The starting design was a nanobody modelled against a putative quinol monooxygenase from Flavobacterium.

Target: MITVTGTFTVKKNKIEEFQTGTLELQNASLNTDKGCIEYKFHQQQDAPENFFVYEIWDEMASLELHGASQHFNKFSKLLEGNLDKELDIRIYNTI

Starting nanobody: QVQLVESGGGLVQAGGSLRLSCAASGFTEVNYAMGWYRQAPGKEREFVAAIQTFFGFPYYADSVKGRFTISRDNAKNTVYLQMNSLKPEDTAVYYCAVGLNGPSKRVEDVDYWGQGTQVTVSS

Predicted starting complex, target first:
């Protein structure tokens, strides 16, 4: 099993757009992506511009297909130009 | 304006190695494919290897799997193609390529091309 974590900081005037965009990506991934076990976005309690995502996939091939999906590409276009900090994406083998 | 700057081509004997590099600038996309295509004389341009940049997944044409390795230096926005166990049939002009709409192996999905660098493998 594969675990993915992501953190990103969005521009404060984009927080509501990202709230919508992250939920759309979350729902599409859970409903349509083979091997998606968990997909959950979070916002930091005292700093809502800070987003965290936690994902679990059955195998790396499923994550590869997710990264090529239309719903992921749509979300990636939302990220472009709207971040205050560099993305931090980490991929783990679940033990 | 997007620029792709290639280097590393040359002449090498069969069984030898070369390392190509391509530095990219002038775009802000976070999820794109960056890699290499090649064109031998009298043949169509064909896919070699690329990286999907968001997750860092490399993918290869079947003809180069196990011999070529693509890697990326995130700090420099540069991709490298390590070509080992070179064969005369690897002789071609190698083009750096960027596709903005995610991973693809098709020429028509490439949005930006480099100038090309010649790789010649003698027997």

Residues are numbered sequentially along each chain, with no antibody scheme. All structures and binding outcomes here came from computation, and none was measured.

The nanobody lay across a largely helical face. From its CDR2 loop, Phe54, Phe55 and Phe57 covered a mostly hydrophobic patch running from target Met60, Leu63 and Phe72 to the strand residues Ile89 and Ile91. CDR1 sat against target Ser76, Leu79 and Glu80, while CDR3 reached target Ala68 and Lys77. Each mutant was built on the best design so far, called the parent.

## Mutant 1

The swaps were Phe57 to Gly and Leu100 to Ile. Phe57 had rested on target Met60, Leu63, Glu64 and Ile91, and the Leu100 backbone had hydrogen-bonded to target Lys77. Carrying both, the binder was impaired in predicted binding relative to the parent. No reliable pose emerged, plausibly because glycine left the ring's hydrophobic seat empty.

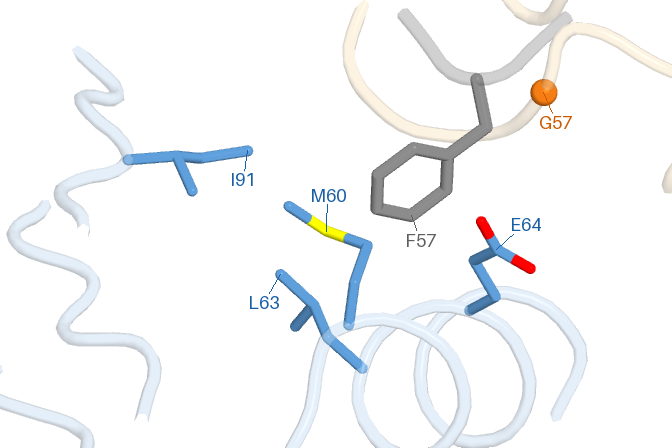
Phe57 to Gly overlaid on the parent's pose, with the old side chain gray, the new residue orange, and target Met60, Leu63, Glu64 and Ile91 blue. Each close-up shows one of several predicted models, with close polar atoms joined by dashes; the text counts only contacts that most of the models share.

## Mutant 2

Leu100 to Phe and Pro103 to Phe altered the CDR3 residues meeting target Lys77 and Ala68. Predicted association was disfavored relative to the parent. The placement was uncertain; the rings may have crowded this edge.

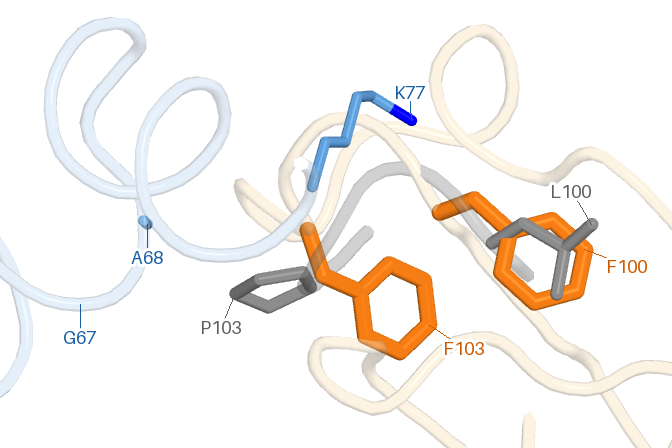
Leu100 to Phe and Pro103 to Phe near target Ala68 and Lys77.

## Mutant 3

Consider Glu29 to Pro and Val30 to Ile. Glu29 had lain against target Glu80, and Val30 against target Ser76, Leu79 and Glu80. Predicted affinity was raised, and this became the parent. Pro29 only grazed Glu80, while Ile30 kept the Leu79 contact and a backbone hydrogen bond to Glu80. Relief of repulsion between the glutamates probably helped, though neither swap was tested alone.

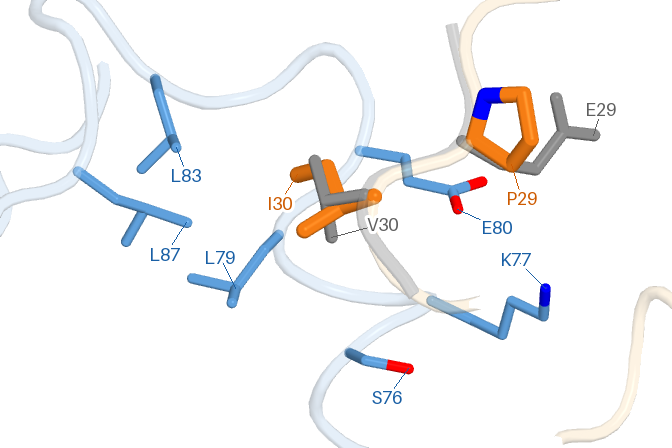
Glu29 to Pro and Val30 to Ile near target Leu79 and Glu80.

## Mutant 4

Gln52 to Met accompanied Phe55 to Met. Gln52 had hydrogen-bonded to the target's Gly67 backbone, and Phe55 had touched target Leu63, Gly67, Phe72 and Ile89. Bearing these swaps, the binder was predicted to bind much less strongly. It found no dependable pose, perhaps because methionine replaces neither an amide's hydrogen bond nor a rigid ring.

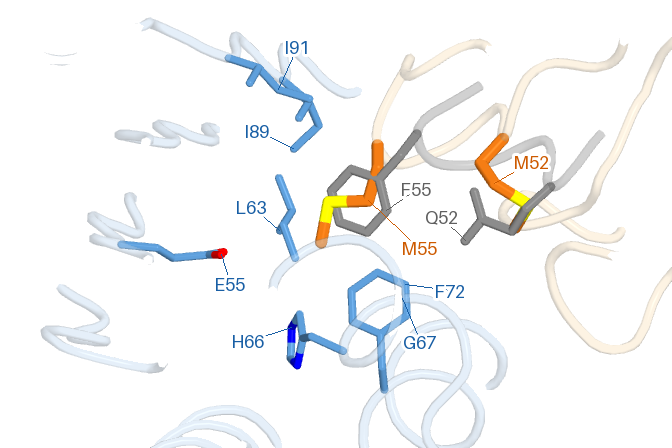
Gln52 to Met and Phe55 to Met near target Leu63, Gly67 and Phe72.

## Mutant 5

Next came Asn31 to His and Asn101 to Pro. Asn31 had hydrogen-bonded to target Ser76, while Asn101 had brushed target Asn73 and Lys77. Predicted binding was severely impaired. Without a trustworthy pose, I could not separate a bulkier residue 31 from a stiffer CDR3 as the cause.

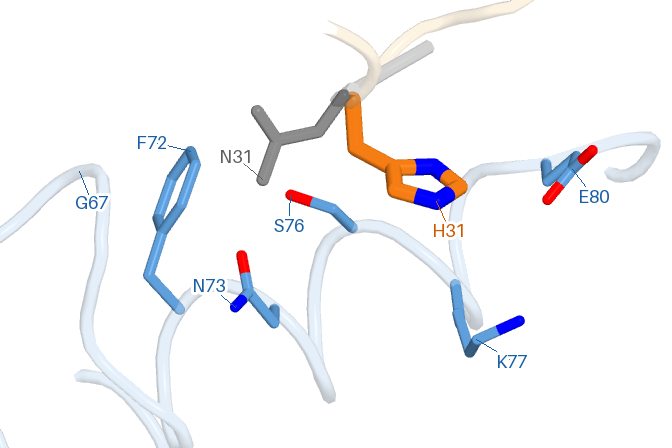
Asn31 to His near target Asn73 and Ser76.

## Mutant 6

This mutant combined Pro29 to Gly, Ile30 to Glu and Leu100 to Met, at positions meeting target Glu80, Leu79 and Lys77. Predicted association was strongly disfavored, with no settled pose. Glu30 would put an acid beside target Glu80 and sacrifice hydrophobic contact with Leu79, a plausible double penalty.

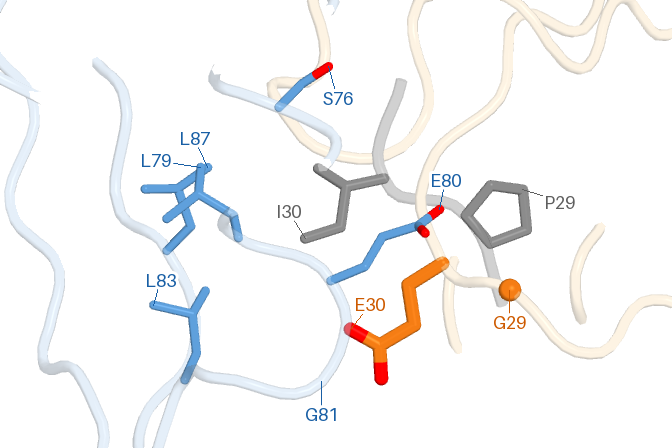
Pro29 to Gly and Ile30 to Glu near target Leu79 and Glu80.

## Mutant 7

Take Asn101 to Ile and Gly102 to Arg, where both old residues had skimmed target Asn73. Predicted affinity was about level with the parent's, and the parent was kept. Both new residues grazed target Ala68. Asn31 gained contact with target Phe72 and traded its Ser76 hydrogen bond for one to the target's Gly67 backbone, while Leu100 let go of target Lys77. Gains and losses may have cancelled.

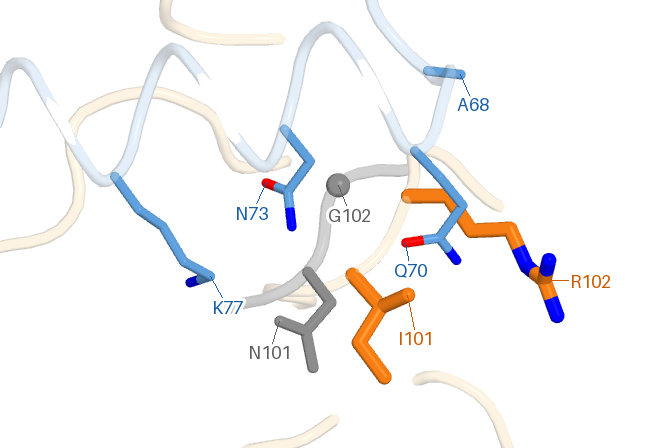
Asn101 to Ile and Gly102 to Arg near target Ala68 and Asn73.

## Mutant 8

Pro29 to Ile came with Phe54 to Met. Pro29 had hardly reached target Glu80, whereas Phe54 had nestled among target Phe72, Leu79, Leu87 and Ile89. The binder was predicted to bind far less strongly. No firm pose resulted; I suspect flexible methionine filled that cluster poorly.

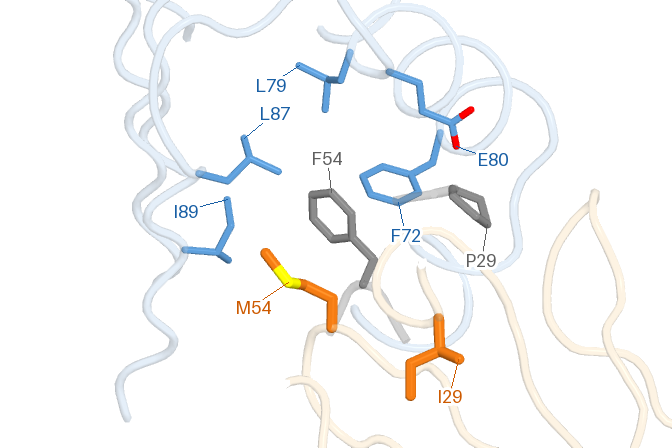
Pro29 to Ile and Phe54 to Met overlaid on the parent's pose, near target Phe72, Glu80 and Leu87.

## Mutant 9

Thr53 to Ser and Pro58 to Thr changed CDR2 residues with no lasting target contact. Predicted binding improved, giving a new parent. Neither new residue engaged the target, but Tyr59 settled against target Glu64 and Asn31 moved its hydrogen bond from target Ser76 to Asn73. Phe54 lost target Leu79, and Phe57 lost target Ile91. The contacts do not clearly explain the gain; the loop may have relaxed.

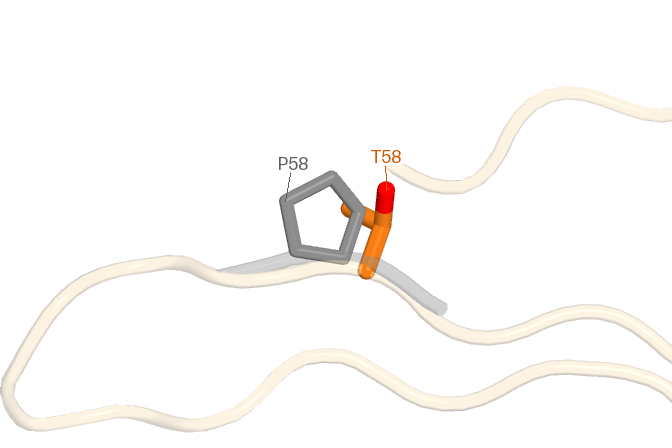
Pro58 to Thr, with no target residue close enough to draw.

## Mutant 10

Here the swaps were Phe55 to Leu, Phe57 to Lys and Tyr59 to Ser. These rings had covered the target from Met60 and Leu63 through Glu64 to Phe72. Predicted association was heavily disfavored, and no credible pose remained. Any attraction between Lys57 and target Glu64 apparently could not repay the lost aromatic surface.

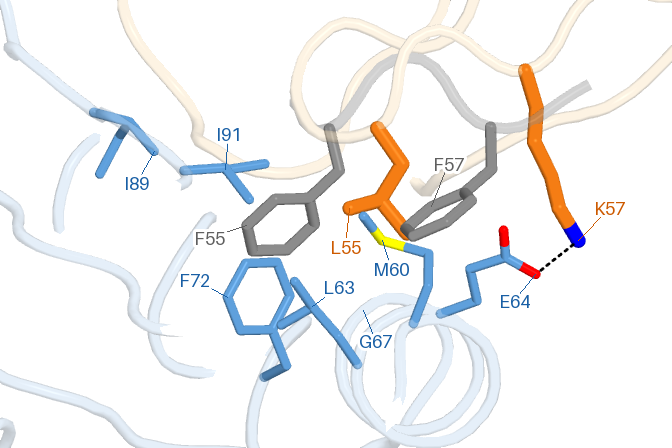
Phe55 to Leu and Phe57 to Lys near target Leu63, Glu64 and Phe72.

## Mutant 11

Consider Ile30 to Tyr with Asn31 to Tyr. Ile30 had touched target Leu79, Glu80 and Leu87; Asn31 had lain on target Phe72 and Ser76 and hydrogen-bonded to Asn73. Predicted affinity was sharply lowered. The pose was unresolved, and adjacent tyrosines may simply have been too large against this helix.

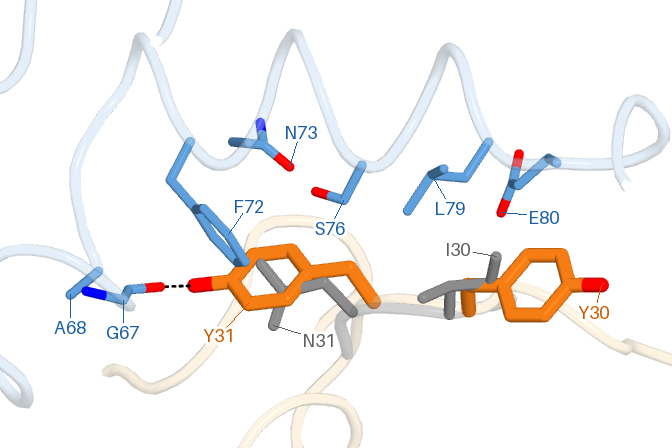
Ile30 to Tyr and Asn31 to Tyr near target Asn73, Ser76 and Leu79.

## Mutant 12

Ala33 to Ile, Gln52 to Asn and Asn101 to Pro came together. Ala33 had made no steady contact, Gln52 had grazed target Gly67, and Asn101 had hydrogen-bonded to target Asn73. The binder was predicted to bind more strongly and became the parent.

Only Pro101 of the new residues reached the target, lightly, at Gly67 and Ala68. Elsewhere Asn31 bonded to the target's Gly67 backbone, and Phe54 and Phe55 regained target Leu79 and Ile91 respectively, although Leu100 and Pro103 lost their contacts. The benefit was probably indirect, through loop seating. Since Pro101 was tolerated here, His31 became the likelier culprit in mutant 5.

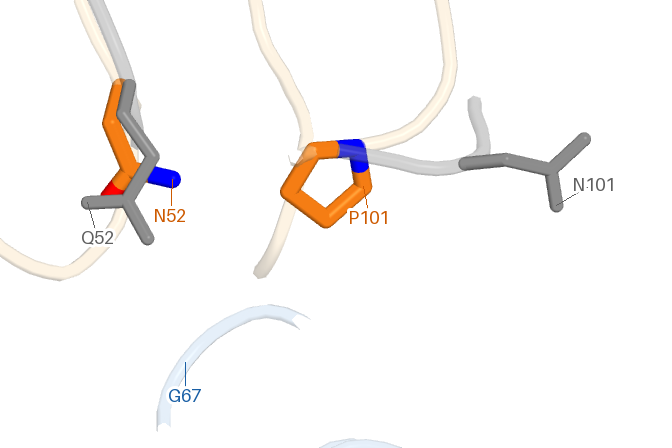
Gln52 to Asn and Asn101 to Pro near target Gly67, with the two designs superposed.

## Mutant 13

The swaps were Asn31 to Arg, Phe54 to Leu and Phe55 to Leu. Asn31 had bonded to the target's Gly67 backbone, and the rings had flanked target Phe72. Predicted binding was impaired. The pose shifted: Arg31 formed a salt bridge with target Glu86 and Tyr59 bonded to the target's Glu64 backbone, but Ile30 left target Leu79 and Glu80, and Leu55 missed target Leu63. The new polar contacts seemingly could not offset the lost packing.

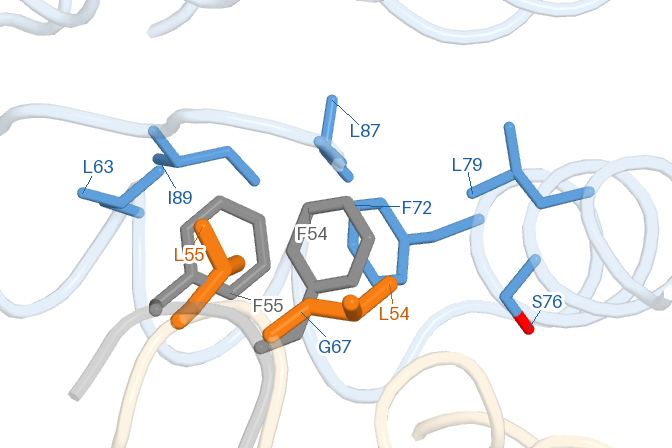
Phe54 to Leu and Phe55 to Leu near target Leu63, Phe72 and Ile89.

## Mutant 14

Gly102 to Arg was paired with Ser104 to Gly. Gly102 had brushed target Ala68, while Ser104 had no regular partner. Predicted association was favored over the parent, and both swaps were carried forward. Arg102 only skimmed target Ala68 and Asn73, but the Pro101 backbone gained a hydrogen bond to Asn73. Since Arg102 had also appeared in the neutral mutant 7, I suspect the surrounding loop conformation mattered more than its charge.

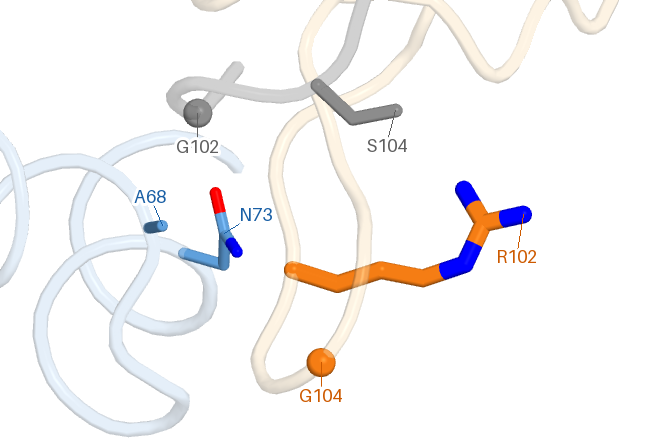
Gly102 to Arg and Ser104 to Gly near target Ala68 and Asn73, with the two designs superposed.

## Mutant 15

Take Phe54 to Ser and Phe57 to Asn, whose rings had spanned the patch from target Leu87 to Met60. Predicted affinity fell steeply, with no convincing pose. Small polar side chains presumably left this greasy surface uncovered.

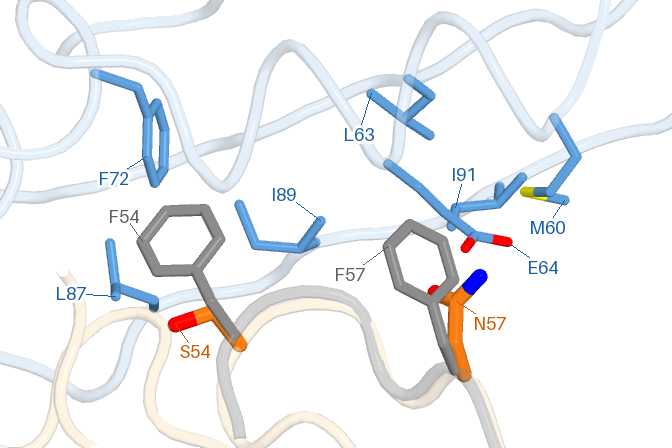
Phe54 to Ser and Phe57 to Asn overlaid on the parent's pose, near target Met60, Phe72 and Leu87.

## Mutant 16

Phe57 to Trp came with Pro103 to Asn. Phe57 had sat on target Met60, Leu63, Glu64 and Ile91, and Pro103 on target Ser69. The binder was predicted to bind much less strongly. Its placement was unreliable; the indole may have been oversized, or CDR3 may have needed proline's rigidity.

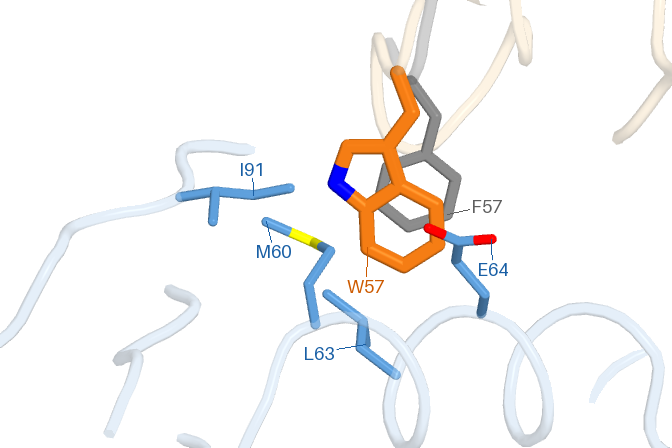
Phe57 to Trp overlaid on the parent's pose, near target Met60, Leu63 and Ile91.

## Mutant 17

Ile30 to Tyr and Pro103 to Leu replaced residues resting on target Ser76, Leu79 and Glu80, and on target Ser69, respectively. Predicted binding was greatly impaired. Tyr30 reached target Leu83 but lost the backbone bond to Glu80. Leu103 made no stable contact, Pro101 came off target Ala68 and Asn73, and Tyr59 lost its bond to target Glu64. Both CDR1 and CDR3 appeared less well anchored.

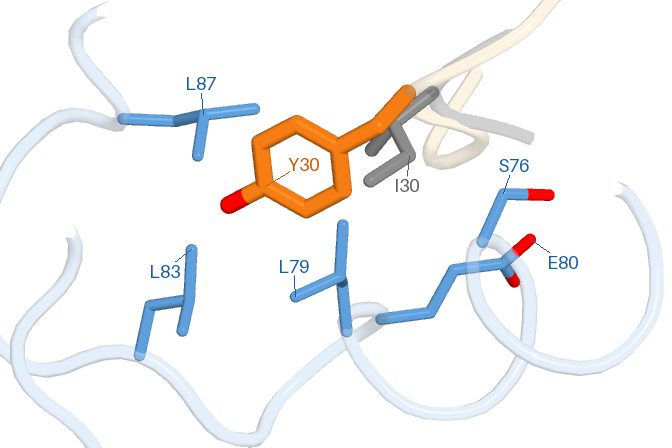
Ile30 to Tyr near target Leu79, Glu80 and Leu83.

## Mutant 18

This mutant carried Pro29 to Asn, Asn31 to Gln and Phe55 to Val. Pro29 had grazed target Glu80, Asn31 had bonded to target Gly67 and Asn73, and Phe55 had covered target Leu63, Gly67 and Phe72. Predicted association was strongly disfavored, without a well-defined pose. Glutamine may have overshot its partners, and valine fallen short.

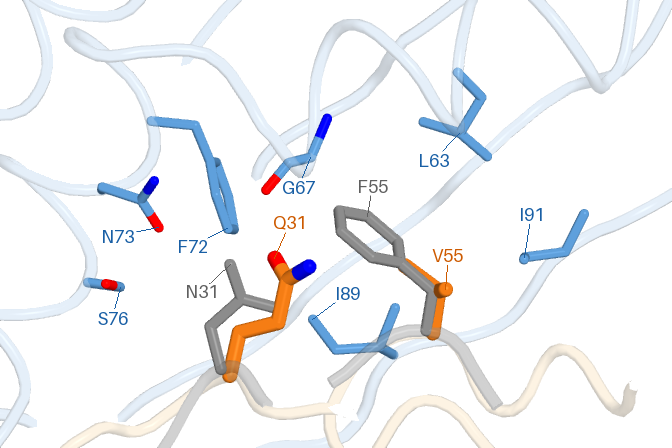
Asn31 to Gln and Phe55 to Val overlaid on the parent's pose, near target Gly67, Phe72 and Asn73.

## Mutant 19

Consider Phe55 to Leu and Phe57 to Tyr, whose old rings had shared target Leu63. Predicted affinity was lowered. Leu55 held target Leu63 and Phe72 but lost Gly67, while Tyr57 retained only target Glu64. Its hydroxyl may have been unwelcome in the hydrophobic seat.

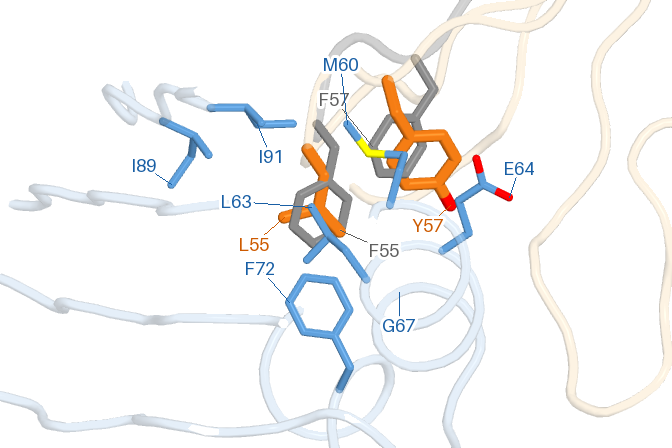
Phe55 to Leu and Phe57 to Tyr near target Leu63, Glu64 and Phe72.

## What the target wants

The best design was mutant 14, which also carried the swaps of mutants 3, 9 and 12. Its predicted binding was far better than the start's, though its interface was modelled with only moderate confidence.

Final nanobody: QVQLVESGGGLVQAGGSLRLSCAASGFTPINYIMGWYRQAPGKEREFVAAINSFFGFTYYADSVKGRFTISRDNAKNTVYLQMNSLKPEDTAVYYCAVGLPRPGKRVEDVDYWGQGTQVTVSS

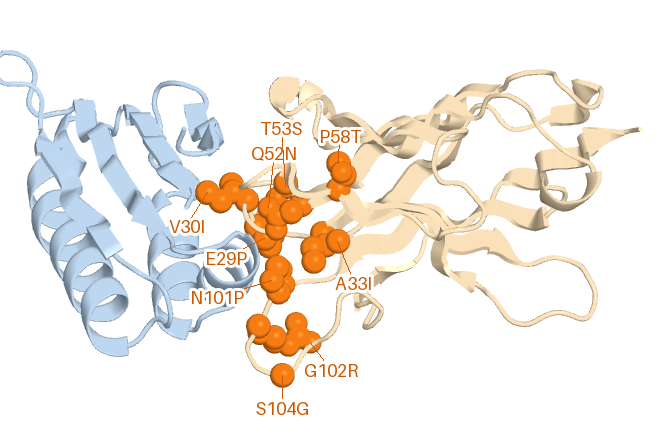
The final complex, target pale blue and binder pale orange, with side chains differing from the start as orange spheres.

The predictions favored phenylalanine at binder positions 54, 55 and 57, covering target Met60, Leu63, Phe72, Leu87, Ile89 and Ile91. Every mutant replacing one fared worse, though always with other swaps present. Around that core they favored a branched aliphatic residue at 30 against target Leu79, the short amide of Asn31 bonding to target Gly67 and Asn73, and Tyr59 reaching target Glu64. In CDR3, prolines at 101 and 103 suited target Ala68 and Ser69.

They argued against acids near target Glu80, bulky residues at 30 and 31, and trading away the CDR2 rings. Gains came from swaps at the rim or just behind the interface that left those rings in place.